# Mutating a minibinder against a Janthinobacterium DUF4123 protein

The target was a DUF4123 domain-containing protein from Janthinobacterium.

Target sequence: MAEADAFPAALAVTVTQLLPVLGSSRAHPPFAVYQNGEALLIPTRTYYDREQLLTCTRLPGDAGVIALCLGSRHHDGHLREACLRQLLLQERAWTVPFVVHLCGEYVLQIVEVIGAALPAWNGEALARYLRENPAYVATLERRAVSYWNCYYRWRYPVWEDYPGRRTMAALRALQALTPR

Starting minibinder: MKKTERDIIYEKYKSLINSSKTKEEALKYLKEAQEIIKNTDDPEIKALEHDIMNVYPNRLEELGYET

The two are predicted to dock like this:
Amino acid sequence: MAEADAFPAALAVTVTQLLPVLGSSRAHPPFAVYQNGEALLIPTRTYYDREQLLTCTRLPGDAGVIALCLGSRHHDGHLREACLRQLLLQERAWTVPFVVHLCGEYVLQIVEVIGAALPAWNGEALARYLRENPAYVATLERRAVSYWNCYYRWRYPVWEDYPGRRTMAALRALQALTPR
Amino acid sequence: MKKTERDIIYEKYKSLINSSKTKEEALKYLKEAQEIIKNTDDPEIKALEHDIMNVYPNRLEELGYET
């Protein structure tokens, strides 16, 4: 699966130029979403070398942000968290699918970081993305329930106390908003 | 180099999970680690929850299971 398919067509040249520097990653089945009317196929996991990825995330402009997006799918959860924290410092519309996907994370600290940031982050682009992808938002909610049930009931016996529920509620609230 | 109790627990369960050959074996060690985390008041040991959740699902994926 070409990483260029994870981004709008306008970024294809930048992505293609970045990939040799970023190095190879094993293939992993993607998930499909829409972003501003374009169908994207985003890898569910990436396996880039840590140091090569980190070097690429420091590149200026769109190339660095593309590397952050691909790193947010990395198999190392600490790297996913580091990339997320950087993604939250900018508001390019095409980063929204990568940030929203992390609402369904099994690493709870990631879920909490997003939940705190969503109300003030990337507002118009986020709202459009959530309206374009109602089935995907429902999938994220099912994943949150599944991860609570599999991994966090020992700490949060009641679903209402699980931090992932609050993050999903925040996402749903943003999905429902109609500006006046 | 002095290891803390936190480091000893982390290295033990990381090793046990990463050496597990089946989902059942890895799950056994996850549950043991969670019980330690549940039963302590030490915030450094409580923080292992995050690190163990970086280890266990990656081992499941290596073994071919859904995370």

All structures and binding effects described here were predicted by computer, and none was measured in an experiment.

## N54D

N54D was predicted to weaken binding sharply. The binder's N54, on helix 3, had hydrogen-bonded to target D76 and the backbone of G77. Aspartate kept the backbone bond and gained a salt bridge to target R80, but repulsion from nearby D76 probably outweighed that gain.

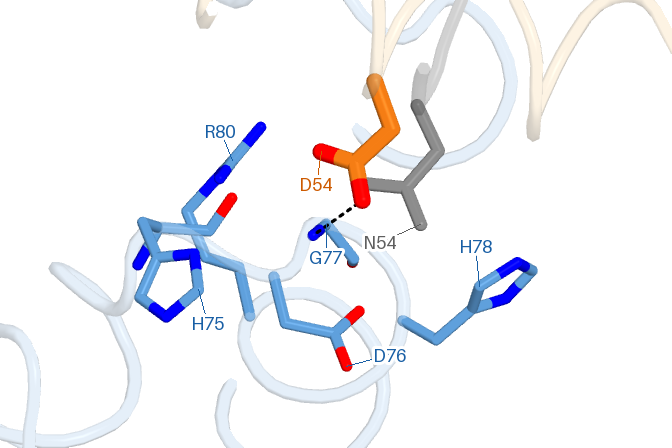
N54D, with the old side chain in gray, the new one in orange, and target residues including D76, G77 and R80 in blue. Here and below, any dashes link polar atoms that lie close in one sampled model; the description keeps to bonds found in a majority of the models.

## I8K/T67V

Predicted binding strengthened with I8K/T67V, which became the parent. In the binder's terminal loop, T67 had made a backbone hydrogen bond to target Y151, whereas valine lay against target Y106 and Y147. Position 8, on helix 1, had no lasting target contact either way. Nonpolar packing is therefore the likelier explanation, though the mutations were not separated.

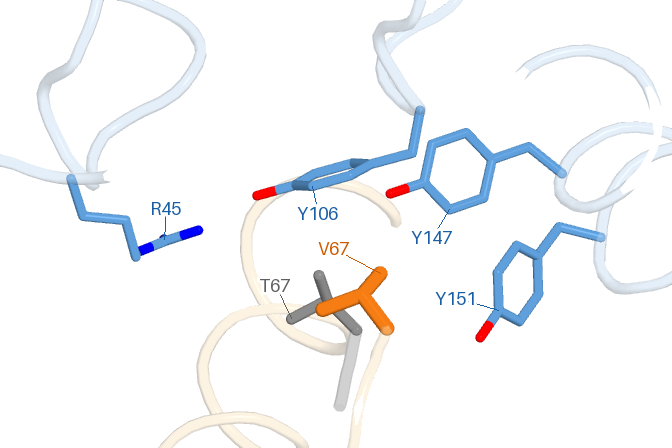
T67V beside target Y106, Y147 and Y151.

## P57L

P57L was predicted to weaken binding greatly. The helix 3 proline had rested against target Y106. The leucine variant could not be placed reliably on the target, leaving no new contacts to interpret.

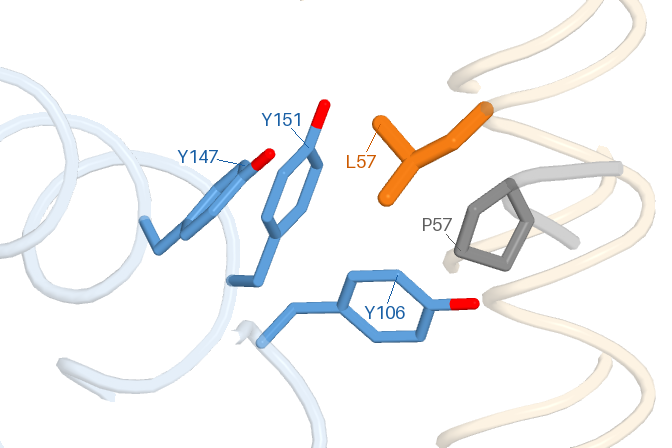
P57L with target Y106, Y147 and Y151.

## L30Y/V67T

L30Y/V67T brought a large drop in predicted binding. On helix 2, tyrosine preserved the packing against target Y151 and bonded to its backbone, while binder Q34 lost its own bond there. Threonine exchanged valine's packing for a backbone hydrogen bond to target Y147, and binder N54 let go of target D76. Either mutation could have been responsible.

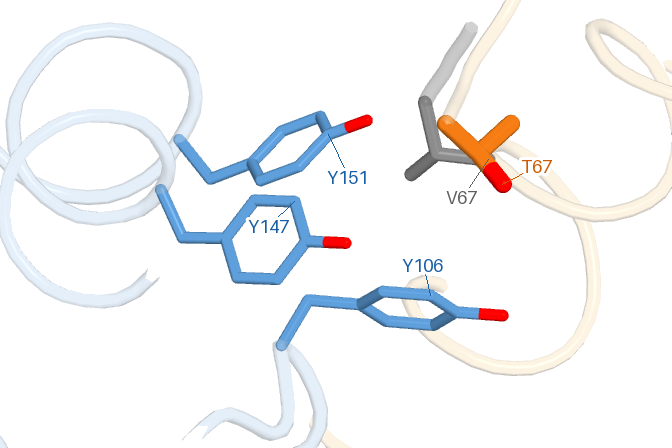
V67T near target Y106, Y147 and Y151.

## P57F/N58K

Together, P57F and N58K were predicted to weaken binding. Phenylalanine reached target Y106, Y147 and Y151, but binder V67 lost its packing there, suggesting competition for space. Lysine leaned on target H75 without the hydrogen bonds that N58 had made to target R45 and the H75 backbone.

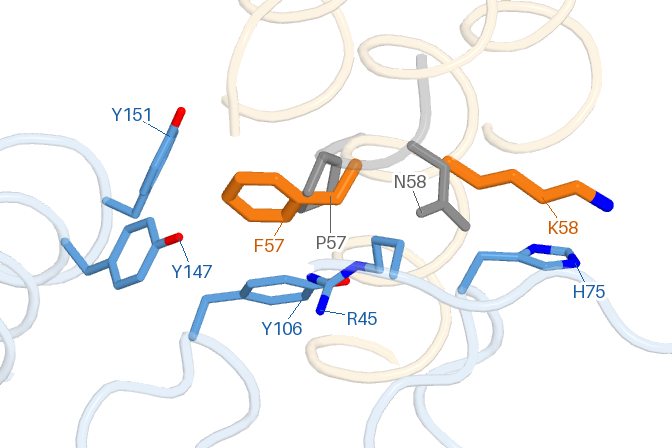
P57F/N58K among target R45, H75, Y106, Y147 and Y151.

## Q34R/E49D

Q34R/E49D left predicted binding about the same and was not kept. On helix 2, arginine retained glutamine's contacts with target W154 and the Y151 backbone. On helix 3, the shorter aspartate still touched W154 but lost the salt bridge to target R155. The contacts do not explain why that loss went unpenalized.

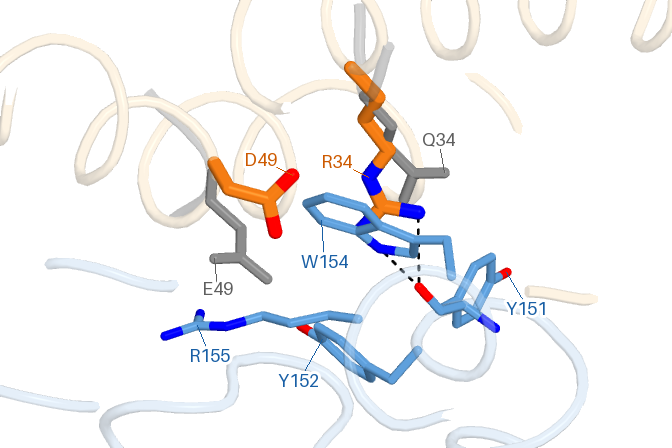
Q34R/E49D with target Y151, W154 and R155.

## N54D on the I8K/T67V parent

In this background, N54D was predicted to weaken binding. The bond to the backbone of target G77 survived, but a neutral hydrogen-bonding partner for target D76 again became a neighbor of like charge.

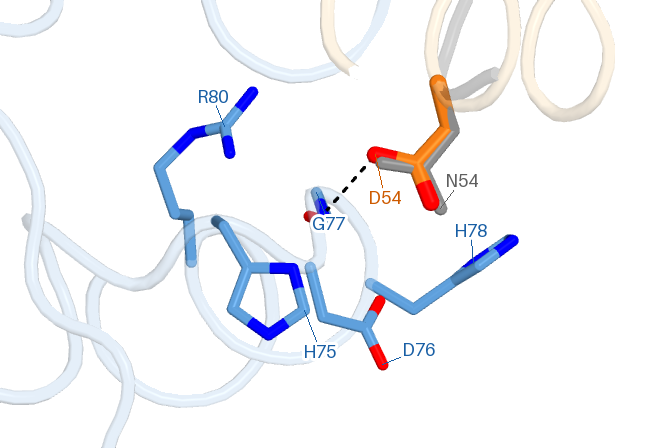
N54D beside target D76 and G77.

## N58T

Modelled binding weakened with N58T. Threonine still bonded to the backbone of target H75 but no longer to R45, which may explain part of the cost. Further along helix 3, binder H50 and N54 also lost packing contacts.

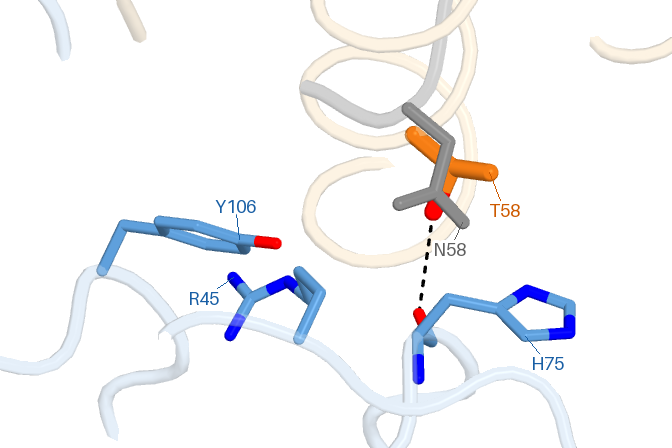
N58T near target R45, H75 and Y106.

## N54K/P57K

N54K/P57K was predicted to weaken binding severely. K54 bonded to target H75 in place of D76 and G77, while K57 stayed against target Y106. The binder shifted, and its L30, Q34 and K38 lost contacts with target Y151 and W154. Offering D76 an opposite charge produced no salt bridge in this pair.

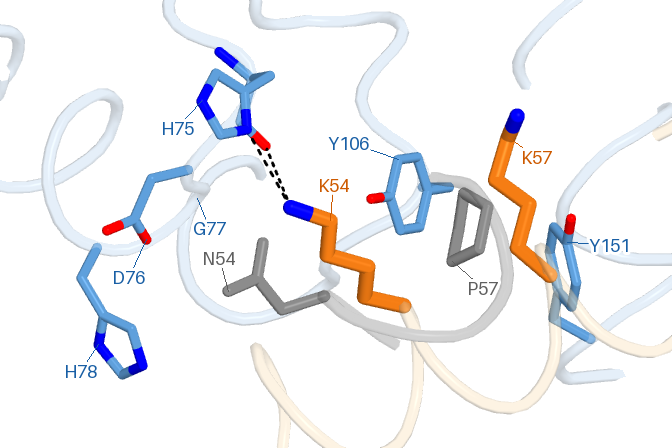
N54K/P57K with target H75, D76, G77 and Y106.

## E25A/E61D

E25A/E61D made little difference to predicted binding, so the parent stayed. Position 25, on helix 2, made no persistent target contact. On helix 3, aspartate kept glutamate's links to target R45 and Y47, trading a hydrogen bond to H28 for a salt bridge to R26. Either acid seemed to suit this basic patch.

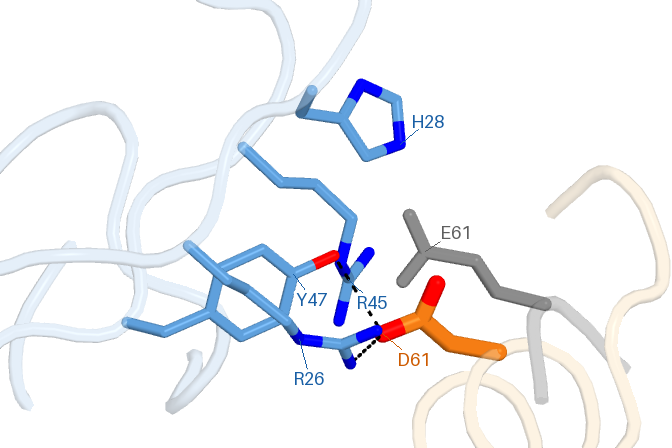
E61D among target R26, H28, R45 and Y47.

## H50Y

H50Y was predicted to strengthen binding and joined the parent. The helix 3 histidine had sat against target H78 and V107. Tyrosine extended that packing to target G77 and Q109 and hydrogen-bonded to E81 and the G77 backbone. Its larger, hydroxyl-tipped ring plausibly fitted this partly polar surface better.

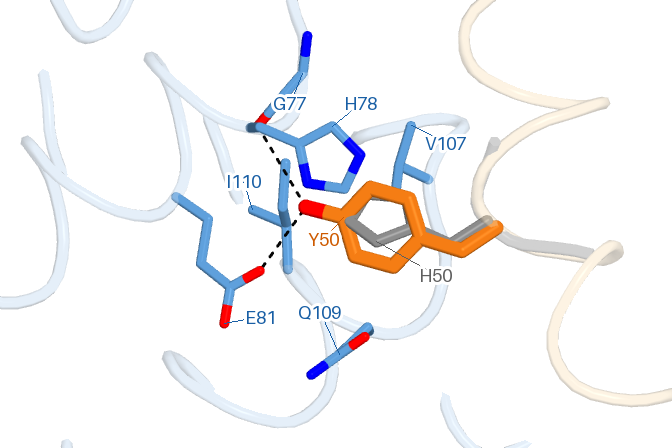
H50Y with target G77, H78, E81, V107 and Q109.

## V67E

V67E weakened predicted binding. Glutamate formed a salt bridge with target R45 but gave up the packing against target Y106 and Y147 and the backbone bond to Y151. The charge pair apparently could not replace contact with those tyrosines.

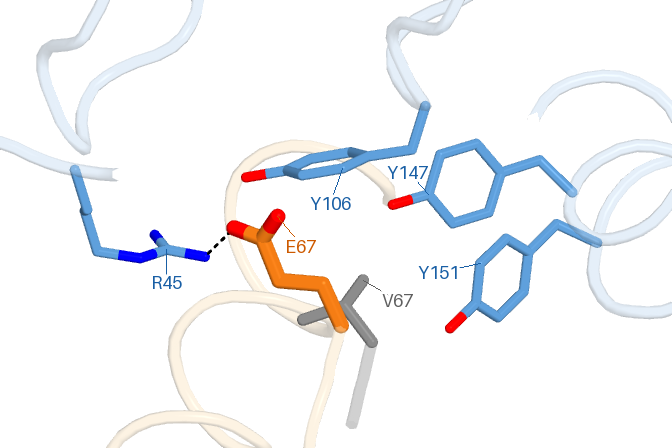
V67E near target R45, Y106, Y147 and Y151.

## E49T/E61Q

With E49T/E61Q, binding was predicted to weaken markedly. Threonine stayed against target Y152, W154 and R155 but could not form the R155 salt bridge. Glutamine only grazed target R45 and Y47, losing glutamate's hydrogen bonds, and binder Y50 changed partners too. Since Q34R/E49D had tolerated losing the R155 bridge, position 61 may have mattered more, but it was not tested alone.

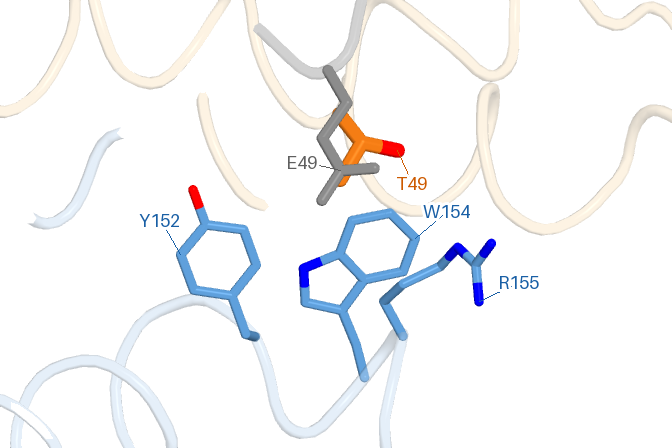
E49T beside target Y152, W154 and R155.

## Q34M/N58D

Predicted binding was essentially unchanged by Q34M/N58D, which was not carried forward. Methionine remained against target W154 but lost the bond to the Y151 backbone. Aspartate formed a salt bridge with target R45 and a hydrogen bond with H75. A gain may have offset a loss, or both may have been minor.

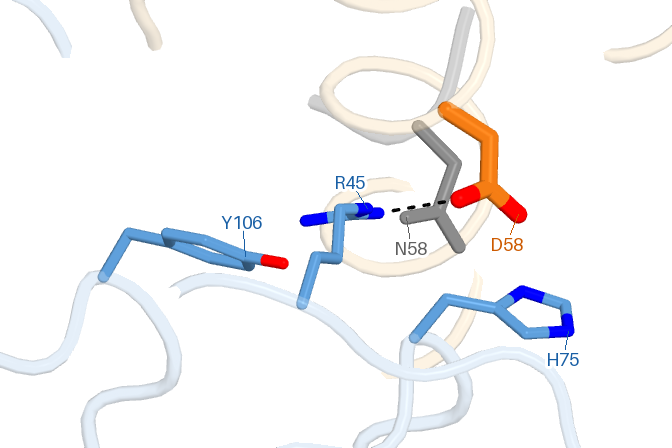
N58D with target R45, H75 and Y106.

## Y50H/V67T

The double reversion Y50H/V67T was predicted to weaken binding substantially. Histidine touched only target Q109 and lacked tyrosine's hydrogen bonds. Threonine held on to target Y106 and Y151 but lost Y147. The result agreed with the earlier gains from the opposite mutations.

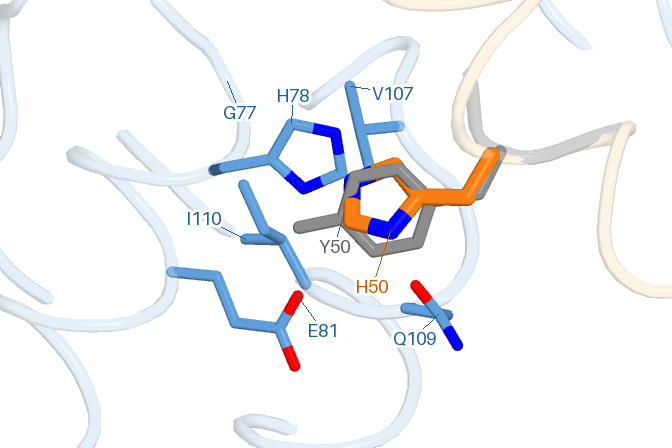
Y50H among target G77, H78, E81, V107 and Q109.

## Q34R

On its own, Q34R weakened computed binding. Arginine preserved the contacts with target W154 and the Y151 backbone, but binder L30 came away from Y151 and binder I37 from W154. The longer side chain may have unsettled helix 2, although it had been tolerated alongside E49D in an earlier parent.

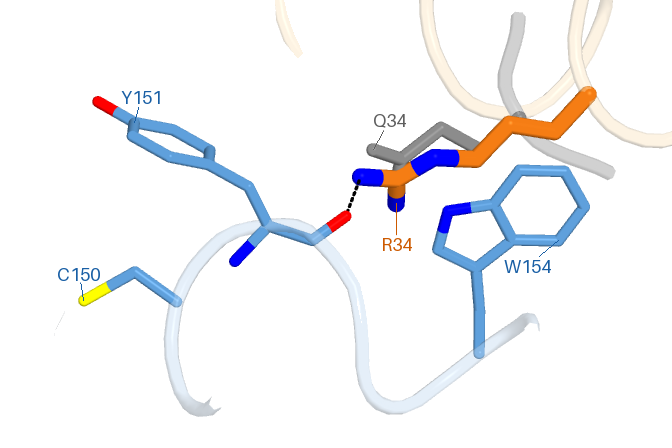
Q34R near target C150, Y151 and W154.

## P57G/N58V

P57G/N58V was predicted to strengthen binding, and the variant became the parent. Glycine only brushed target Y106, and valine gave up asparagine's hydrogen bonds for faint contact with target H75 and Y106.

The new contacts lay elsewhere: binder L27 and Y56 engaged target Y151, and binder M53 reached target Y152. Removing proline, which strains a helix, may have let helix 3 settle differently. Removal alone had not helped in P57L, however, and neither mutation can take sole credit.

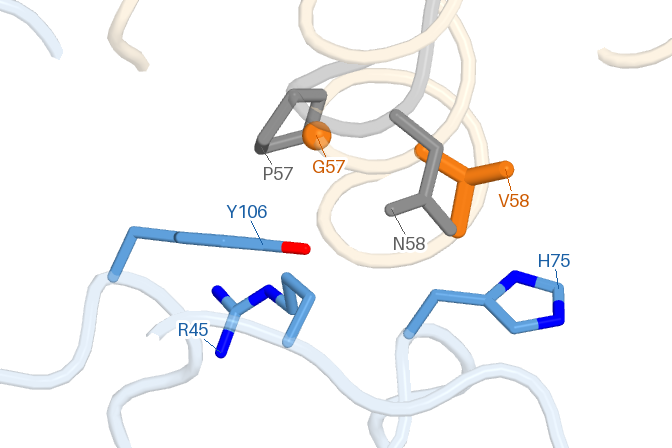
P57G/N58V with target R45, H75 and Y106.

## V67M

V67M had no clear effect on predicted binding, and valine was retained. Methionine still lay against target Y106 and Y151, though it lost Y147 and its backbone bond moved from Y151 to target R143. The site appeared to accept another nonpolar side chain.

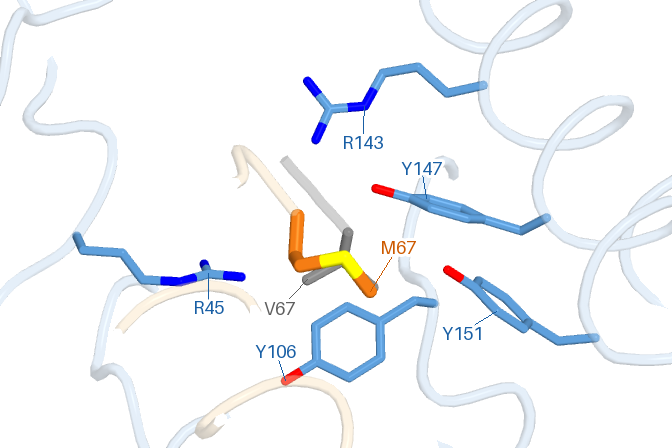
V67M beside target Y106, R143, Y147 and Y151.

## The final design: I8K/H50Y/P57G/N58V/T67V

The best design combined I8K/T67V, H50Y and P57G/N58V, and was predicted to bind far more strongly than the starting minibinder.

Final sequence: MKKTERDKIYEKYKSLINSSKTKEEALKYLKEAQEIIKNTDDPEIKALEYDIMNVYGVRLEELGYEV

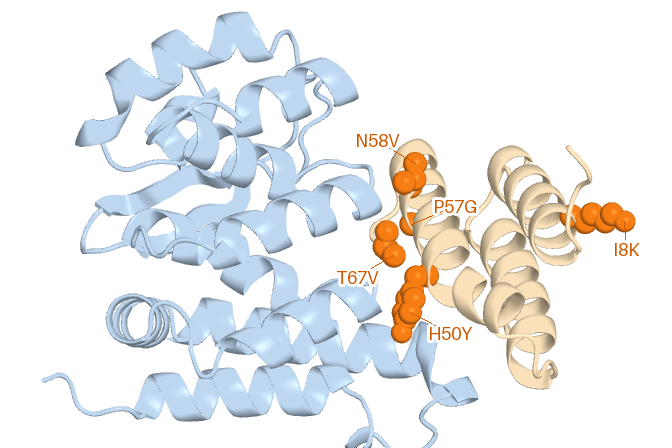
The final complex, with the target in pale blue, the binder in pale orange, and side chains that differ from the start as orange spheres.

## What the predictions favored

The final interface, modelled with confidence, centered on the target's aromatic residues. Binder L27, L30, M53, Y56 and V67 gathered around target Y151, while binder Q34, I37, K38 and E49 covered target W154. Many of these positions were never varied, so their ideal side chains remain unknown.

The predictions favored a nonpolar residue, valine or methionine, at binder position 67. They preferred tyrosine to histidine at 50, although in the final model it touched only target Q109. Among polar contacts, they favored neutral asparagine at 54 facing target D76 and G77, and apparently an acid at 61 facing target R45. Glutamine at 34 and glutamate at 49 were never bettered, and glycine at 57 with valine at 58 worked as a pair.

They argued against aspartate at 54, leucine at 57, glutamate at 67, and Q34R or N58T alone. Lysine at 54, phenylalanine or lysine at 57, and removal of the acids at 49 and 61 also fared poorly, though these appeared only in double mutants. New salt bridges did not pay when they came with a nearby like charge or cost packing against the target's tyrosines.